Changing a nanobody against a Pseudomonas DUF6694 family lipoprotein

The target was a DUF6694 family lipoprotein from Pseudomonas.

Target sequence: MKRMLLIGLVATLLAGCGDPRLDATTEATLQESTKKVAEKLSPEEKKQFAADLMFIALSNMDLRNKSADAMQQDINSSLNGKTAAELNTLANSIRLEKQKKQREQTLQKQYSAF

Starting nanobody, numbered sequentially along the chain: QVQLVESGGGLVQAGGSLRLSCAASGFTVGTRNIYWYRQAPGKEREWVAAIAPYGIGTEYADSVKGRFTISRDNAKNTVYLQMNSLKPEDTAVYYCYVIKGGNYWGQGTQVTVSA

Every structure and binding effect described here was predicted by computation, not measured.

Consider p.Ile56Val. Relative to the reference (the best design so far, here the starting nanobody), predicted affinity was essentially unchanged. Ile56, in the binder's CDR2, had rested against target Phe49. Valine is one carbon shorter, but the mutant could not be placed reliably, so the fate of that contact was unclear. The change was not kept.

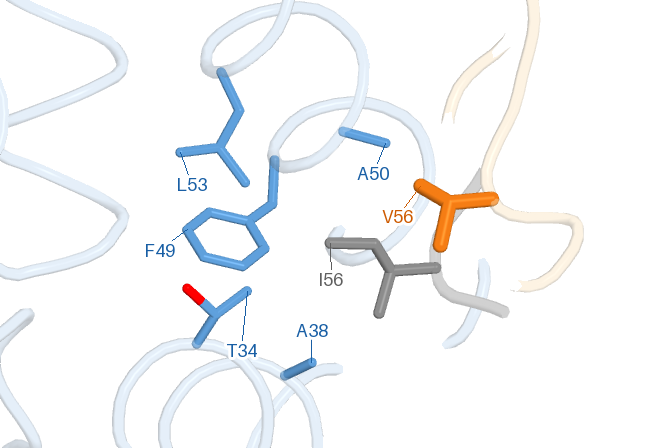
The p.Ile56Val change near target Phe49, Ala50 and Leu53, with the old side chain gray, the new one orange and target residues blue. Only one of the repeated predictions is pictured each time, with dashes for its possible hydrogen bonds; the text follows the consensus of the predictions, so the two can differ.

The call for p.Ala52Ser was that predicted binding went up. In CDR2, Ala52 had only grazed target Ala50 and Met54, whereas serine packed against Met54. Binder Tyr97 also gained a contact with target Leu63. A slightly larger side chain may have seated the loop better on the helix carrying Met54. This mutant became the reference.

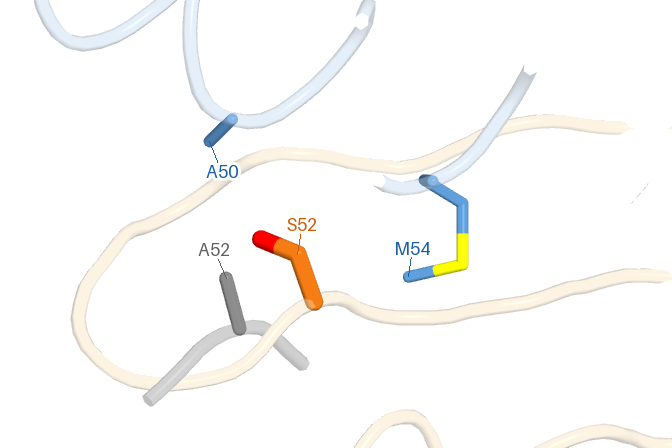
The p.Ala52Ser change beside target Ala50 and Met54.

The bottom line on p.Ala50Tyr/p.Ser52Ile was far poorer predicted binding. Both small CDR2 residues had lain against target Met54, and binder Ala50 also touched target Leu58. No dependable pose emerged for the mutant. Two bulky side chains probably could not fit where the partners sat so close, though their effects could not be separated. Both were discarded.

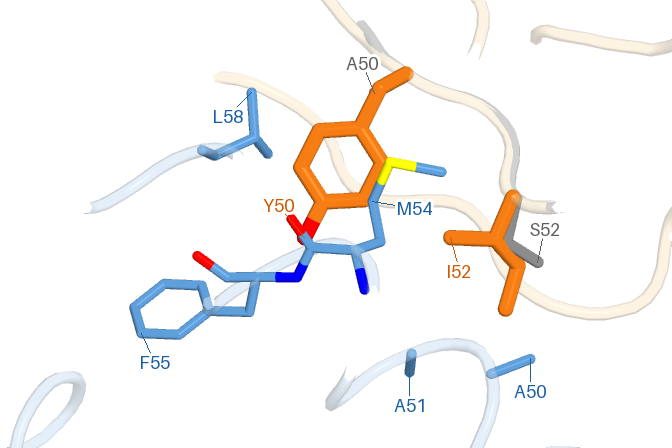
The p.Ala50Tyr/p.Ser52Ile mutant laid onto the earlier design's pose, near target Met54, Phe55 and Leu58.

In the p.Ala50Thr mutant, predicted recognition of the target was poorer than in the reference. The binder's alanine had fitted against target Met54 and Leu58, while the threonine complex could not be modelled with confidence. Even a modest, branched side chain seemed too much for this spot, in keeping with the tyrosine result. Alanine stayed.

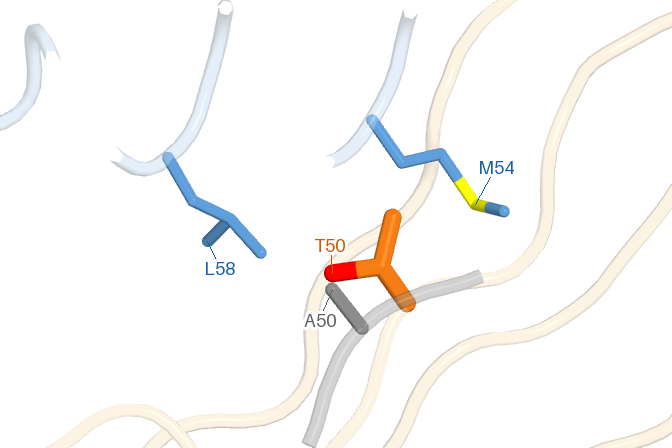
The p.Ala50Thr change beside target Met54 and Leu58.

One would expect the p.Glu59Leu mutant to bind about as tightly as the reference. Glu59 in CDR2 had packed against target Met54 and Leu58. Leucine kept Met54 and traded Leu58 for Phe55, while binder Asn33 lost its own contact with Met54. The more hydrophobic residue apparently rearranged the packing without adding to it, and it was not adopted.

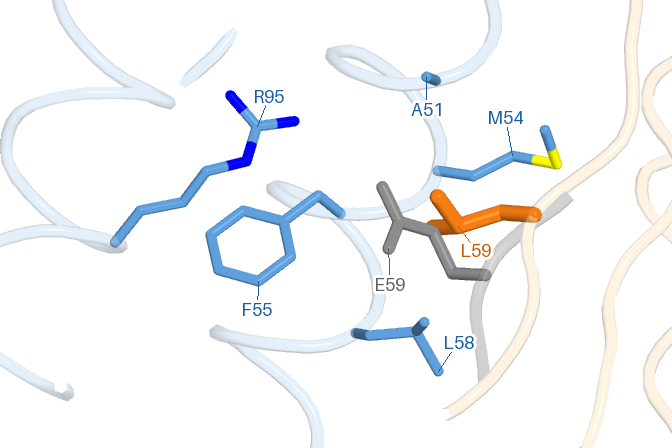
The p.Glu59Leu change near target Met54, Phe55 and Leu58.

Modelling p.Tyr54Phe/p.Lys100Leu suggested poorer binding. Tyr54 in CDR2 had only brushed target Gln31, and Lys100 in CDR3 had no steady partner. The changes removed a hydroxyl and a positive charge, and left the binding pose uncertain. Such sparse contacts did not explain the loss, and the reference stood.

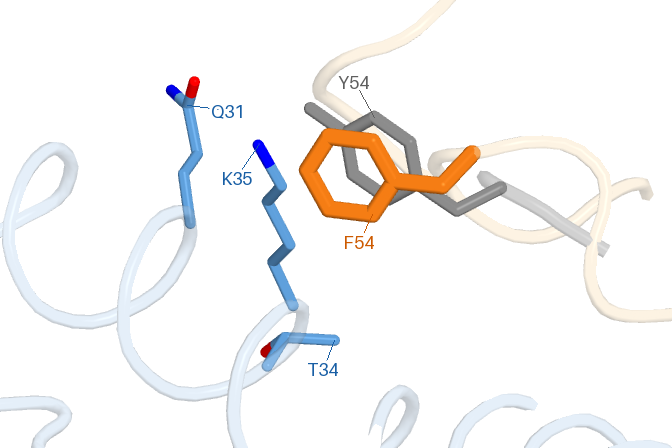
The p.Tyr54Phe change near target Gln31, Thr34 and Lys35.

With p.Gly101His, predicted affinity was neither raised nor lowered to any clear degree. Gly101 in CDR3 had sat just within reach of target Asp69. Histidine skimmed both Asp69 and Glu27 without engaging either firmly, which suggested a position with room to spare but little to offer. Glycine was retained.

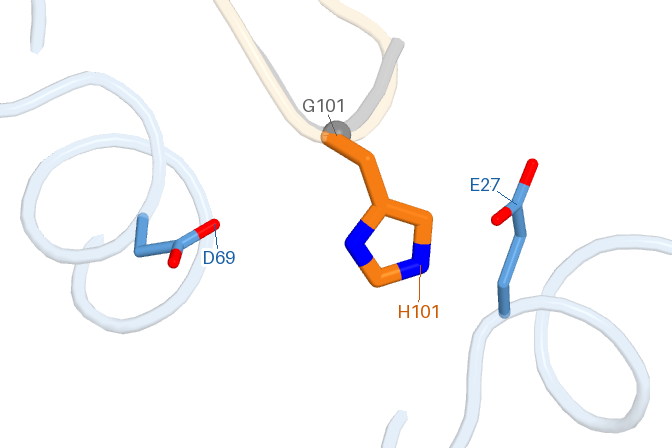
The p.Gly101His change near target Glu27 and Asp69.

For p.Asn103His, the computed call was flat binding. Asn103 in CDR3 had touched target Ala68. Histidine lay against Ser67, Ala68 and Met71 and hydrogen-bonded to the Ala68 backbone, but binder Asn33 lost contact with target Met54. The local gain may have been offset by that loss, a reminder to look beyond the altered residue. The change was left behind.

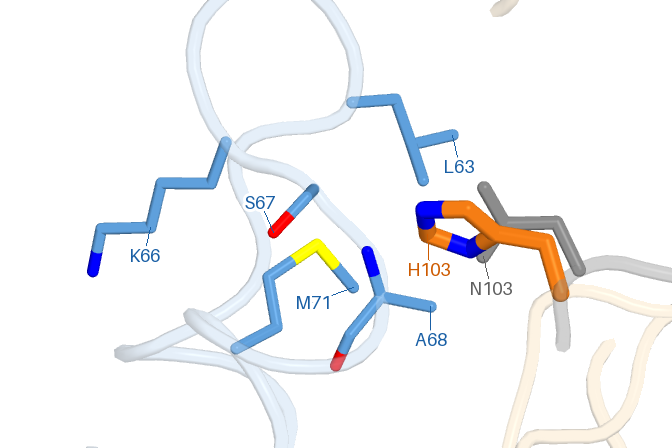
The p.Asn103His change beside target Ser67, Ala68 and Met71.

The bottom line on p.Ile99Leu was greatly improved predicted binding. Ile99 in CDR3 had rested on target Met61, in a loop. Leucine instead settled against Ala68, Met71 and Gln72 on the following helix, and binder Lys100 gained a salt bridge to target Glu27. The two isomers differ in shape, with leucine branching one carbon farther from the backbone, and that probably suited this surface. The mutant became the new reference.

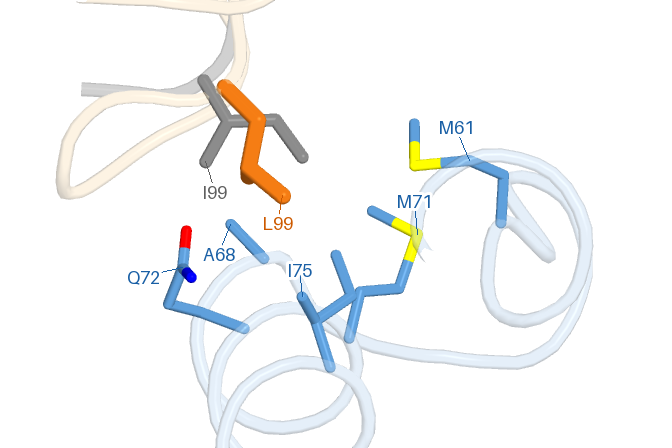
The p.Ile99Leu change among target Met61, Ala68, Met71 and Gln72.

In the p.Tyr35Phe/p.Tyr97Phe/p.Lys100Arg mutant, modelled recognition fell below that of the reference. Position 35 in CDR1 still packed against target Leu58, and position 97 in CDR3 against Met61 and Leu63. Arg100 kept the salt bridge to target Glu27 and added packing there. The contacts therefore did not account for the decline. The missing tyrosine hydroxyls might have mattered, but no change was tested alone, and the set was dropped.

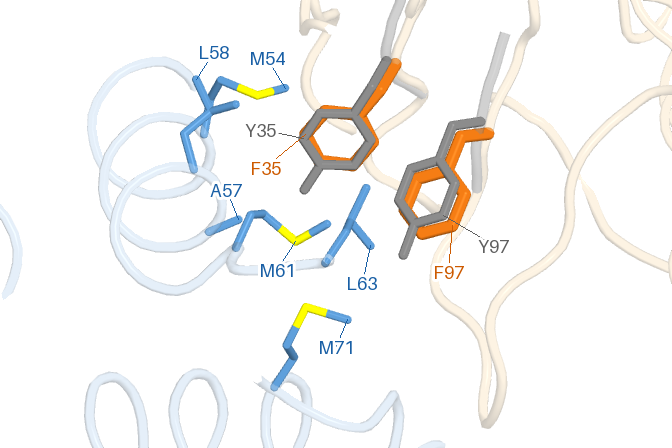
The p.Tyr97Phe and p.Tyr35Phe changes near target Leu58, Met61 and Leu63.

One would expect the p.Arg32Leu/p.Gly57Arg mutant to bind more weakly than the reference. Arg32 in CDR1 had packed against target Glu27 and formed a salt bridge with it, whereas leucine found no lasting partner. In CDR2, Gly57 had lightly touched target Ala50, Ala51 and Met54. Arginine there packed against Lys47, Ala50 and Ala51 and hydrogen-bonded to the Lys47 backbone, while binder Leu99 picked up target Met61. Losing the Glu27 interaction may have outweighed these additions, or replacing glycine may have strained the loop. Neither change was kept.

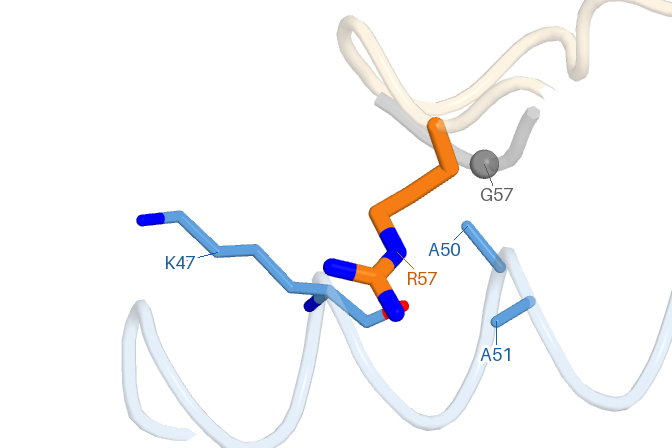
The p.Gly57Arg change beside target Lys47, Ala50 and Ala51.

Modelling p.Arg32Tyr suggested little change in binding. Tyrosine preserved the packing against target Glu27 and replaced the salt bridge with a hydrogen bond. Binder position 32 thus seemed not to need a positive charge, provided it could still make a polar contact. With no clear gain, the reference kept arginine.

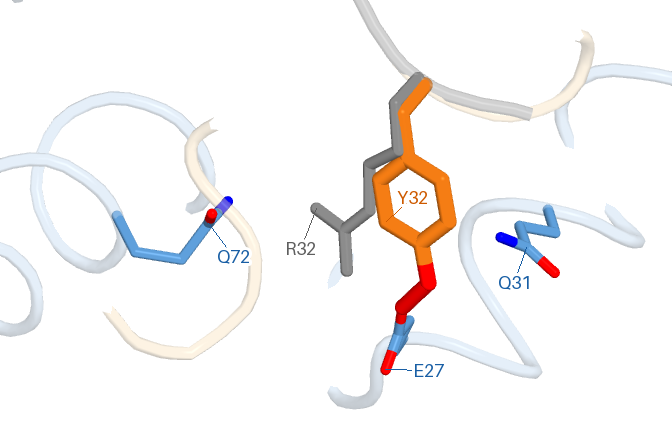
The p.Arg32Tyr change near target Glu27, Gln31 and Gln72.

Consider p.Arg32Leu/p.Leu99Phe. Relative to the reference, predicted affinity was sharply lowered. Leu32 again gave up the interaction with target Glu27. Phe99 kept leucine's contacts with target Ala68, Met71 and Gln72 and added Met61 and Ile75, but touching more residues need not mean fitting better. The ring may have crowded the site, although its effect could not be separated from that of Leu32. The pair was discarded.

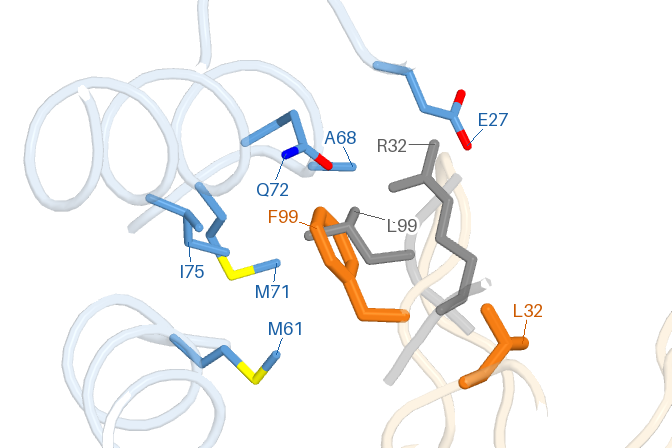
The p.Leu99Phe and p.Arg32Leu changes with target Glu27, Met61, Met71, Gln72 and Ile75.

The call for p.Thr31Asn/p.Pro53Arg was that predicted binding rose. In CDR1, Thr31 had grazed target Gln31, and asparagine made similarly faint contact with Gln31 and Glu27. In CDR2, Pro53 had lacked a steady partner, whereas arginine formed a salt bridge with target Glu27. Binder Lys100 lost its own bridge to that glutamate, and binder Tyr54 gained packing against target Phe49. Reaching Glu27 from CDR2 may have positioned that loop better, but the credit belonged to the pair, and both changes entered the reference.

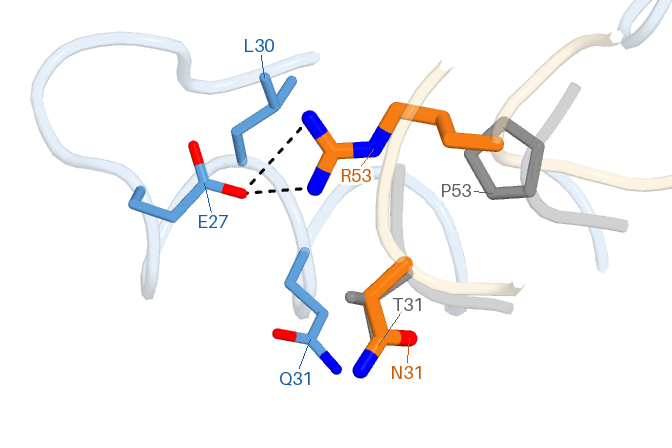
The p.Pro53Arg and p.Thr31Asn changes near target Glu27, Leu30 and Gln31.

The bottom line on p.Ile56Leu was poorer predicted binding. Ile56 had by then only brushed target Ala50. Leucine packed against target Lys47, and binder Glu59 gained a salt bridge to target Arg95. However, Glu59 lost target Leu58, and binder Tyr54 lost target Ala38 and Phe49. The new shape seemed to disturb its neighbours' hydrophobic packing, and isoleucine stayed.

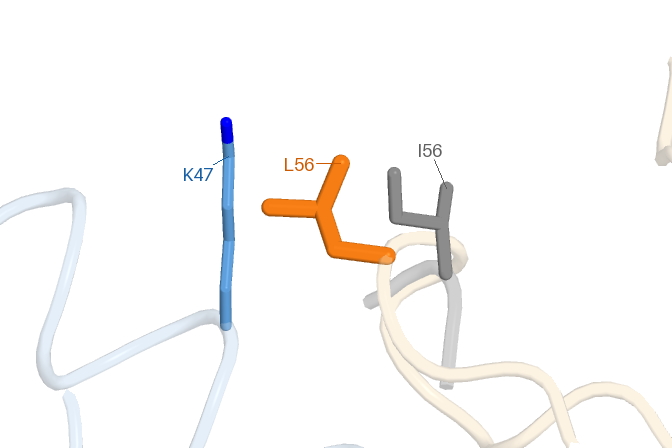
The p.Ile56Leu change beside target Lys47.

In the p.Arg32Tyr/p.Asn33Glu/p.Lys100Arg mutant, predicted recognition was much improved over the reference. Tyr32 gave up arginine's salt bridge but still lay against target Glu27, and it hydrogen-bonded to target Gln31. Next to it in CDR1, Glu33 extended asparagine's packing on target Met54 to include Ala57, presumably through its extra methylene. Arg100 just reached target Gln72, where lysine had had no stable contact, and binder Asn31 now packed against target Gln31.

Tyr32 alone had made little predicted difference in an earlier reference, and Arg100 had been part of a mutant that fared worse. That made Glu33 a tempting explanation, but it was never tested alone, and the other changes may have acted differently once binder Arg53 was paired with target Glu27. All three were carried forward.

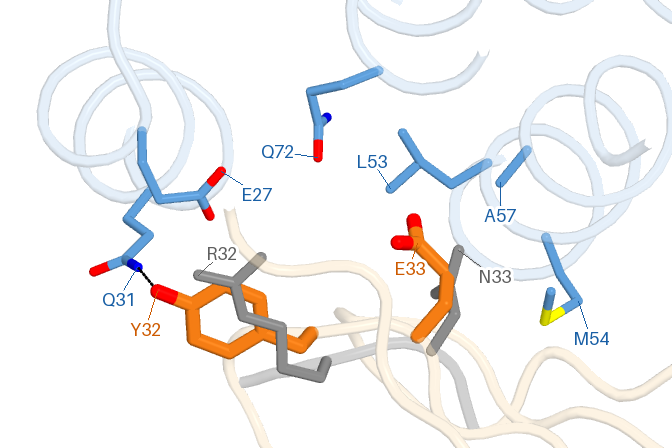
The p.Asn33Glu and p.Arg32Tyr changes near target Glu27, Gln31, Met54 and Ala57.

One would expect the p.Asn31Gln mutant to bind far more weakly than the reference. Both side chains at this CDR1 position packed against the target's Gln31, so the contacts offered no explanation. Glutamine carries the same amide one carbon farther out, and the fit may have been sensitive to that length. Asparagine was retained.

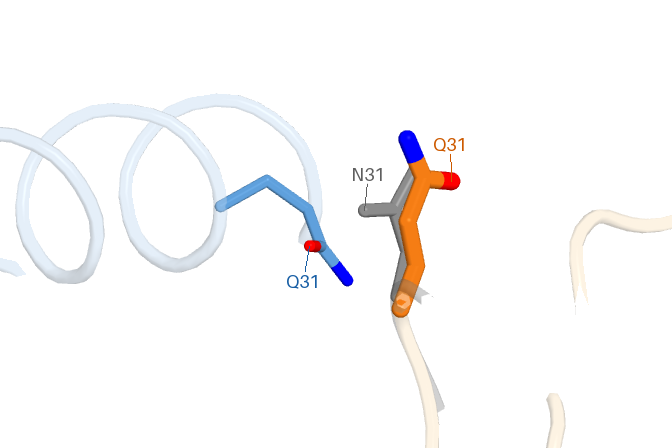
The binder's p.Asn31Gln change beside the target's Gln31.

Modelling p.Tyr35Phe/p.Ile51Thr/p.Glu59Ala suggested much poorer binding. Phe35 kept target Leu58 and Met61 but lost Met54, while Ala59 kept Met54 but lost Leu58. Position 51 in CDR2 only skimmed target Met54 before and after.

Elsewhere, binder Tyr32 gained a hydrogen bond to target Glu27, Ser52 gained packing on target Ala50, and Arg53 on target Thr34. Against that, Arg53 lost its salt bridge to target Glu27, Asn31 lost target Gln31, and Glu33 lost target Ala57. Trimming several side chains around the hydrophobic centre probably let the binder shift, though no single change could be blamed. None was kept.

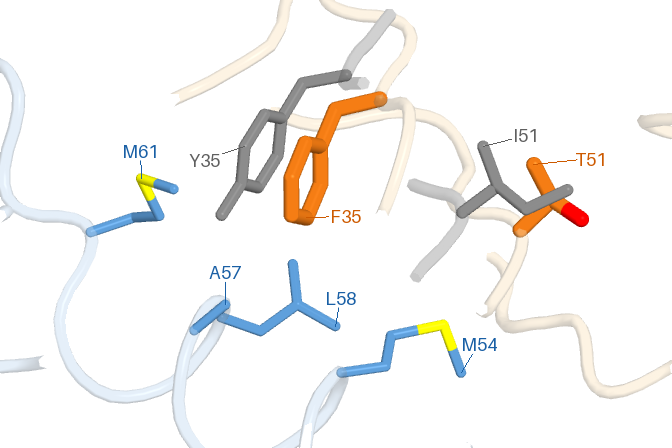
The p.Tyr35Phe and p.Ile51Thr changes near target Met54, Ala57, Leu58 and Met61.

Consider p.Ile56Leu in this later reference. Predicted affinity was again lowered. Where isoleucine had grazed target Ala50, leucine packed against Ala38, Lys46 and Phe49, a patch that binder Tyr54 occupied in the reference. Tyr54 gained contacts with target Gln31 and Lys35, and the backbone of binder Asn31 hydrogen-bonded to target Gln31. Meanwhile binder Glu33 lost target Met54 and Ala57, and binder Tyr35 lost Met54. Leucine appeared to win contacts at the expense of central packing, and it was not adopted.

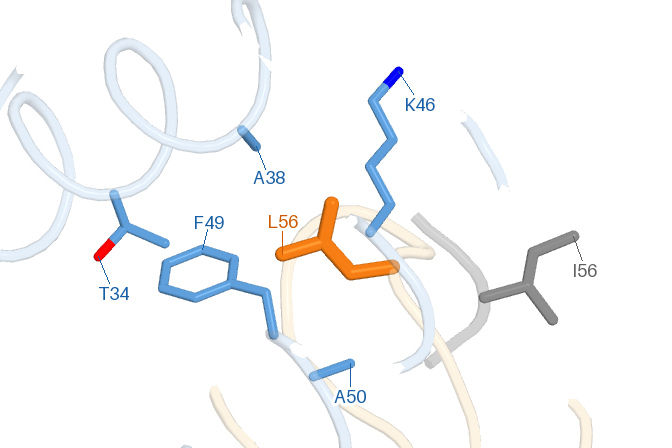
The p.Ile56Leu change, with the old binder laid onto the new pose, near target Ala38, Lys46 and Phe49.

The best design overall was therefore the reference carrying p.Thr31Asn/p.Arg32Tyr/p.Asn33Glu/p.Ala52Ser/p.Pro53Arg/p.Ile99Leu/p.Lys100Arg. It was predicted to bind far better than the starting nanobody, and its interface was modelled with confidence.

Final sequence: QVQLVESGGGLVQAGGSLRLSCAASGFTVGNYEIYWYRQAPGKEREWVAAISRYGIGTEYADSVKGRFTISRDNAKNTVYLQMNSLKPEDTAVYYCYVLRGGNYWGQGTQVTVSA

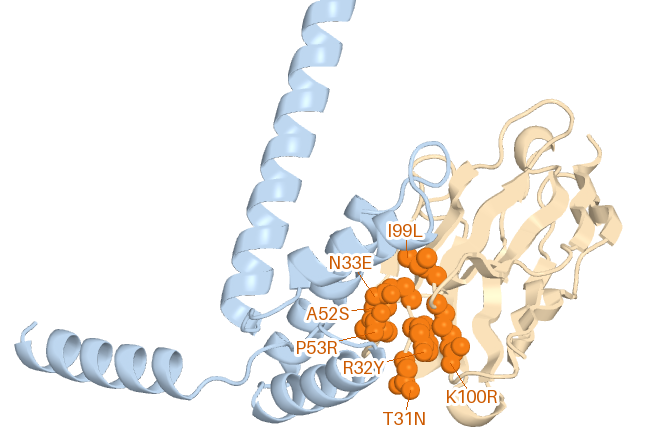
The whole final complex, with the target pale blue, the binder pale orange and side chains that differ from the start shown as orange spheres.

The predictions favored a binder that closely covered the hydrophobic helix face at target Met54, Ala57 and Leu58. That meant small residues at binder positions 50 and 52, alanine and serine, surrounded by the longer side chains of Glu33, Tyr35, Trp47 and Glu59. Binder Tyr37, Tyr97 and Trp105 lay against the target loop carrying Met61 and Leu63, and framework Glu44 paired with target Arg64. Leucine at binder position 99, against target Ala68, Met71 and Gln72, gave the clearest predicted gain from a single change.

Around target Glu27 and Gln31, the predictions favored polar partners: asparagine at binder position 31, tyrosine or arginine at 32, and arginine at 53. Binder Tyr54 covered the neighbouring patch around target Ala38 and Phe49. The changes to avoid were added bulk at binder position 50, glutamine at 31 and leucine at 56. Leucine at 32, isoleucine at 52, phenylalanine at 99 and tyrosine-to-phenylalanine swaps were also suspect, though they were tried only in combinations. Throughout, extra contacts at one residue were a poor guide to predicted binding, especially when they cost packing on target Met54 or Leu58.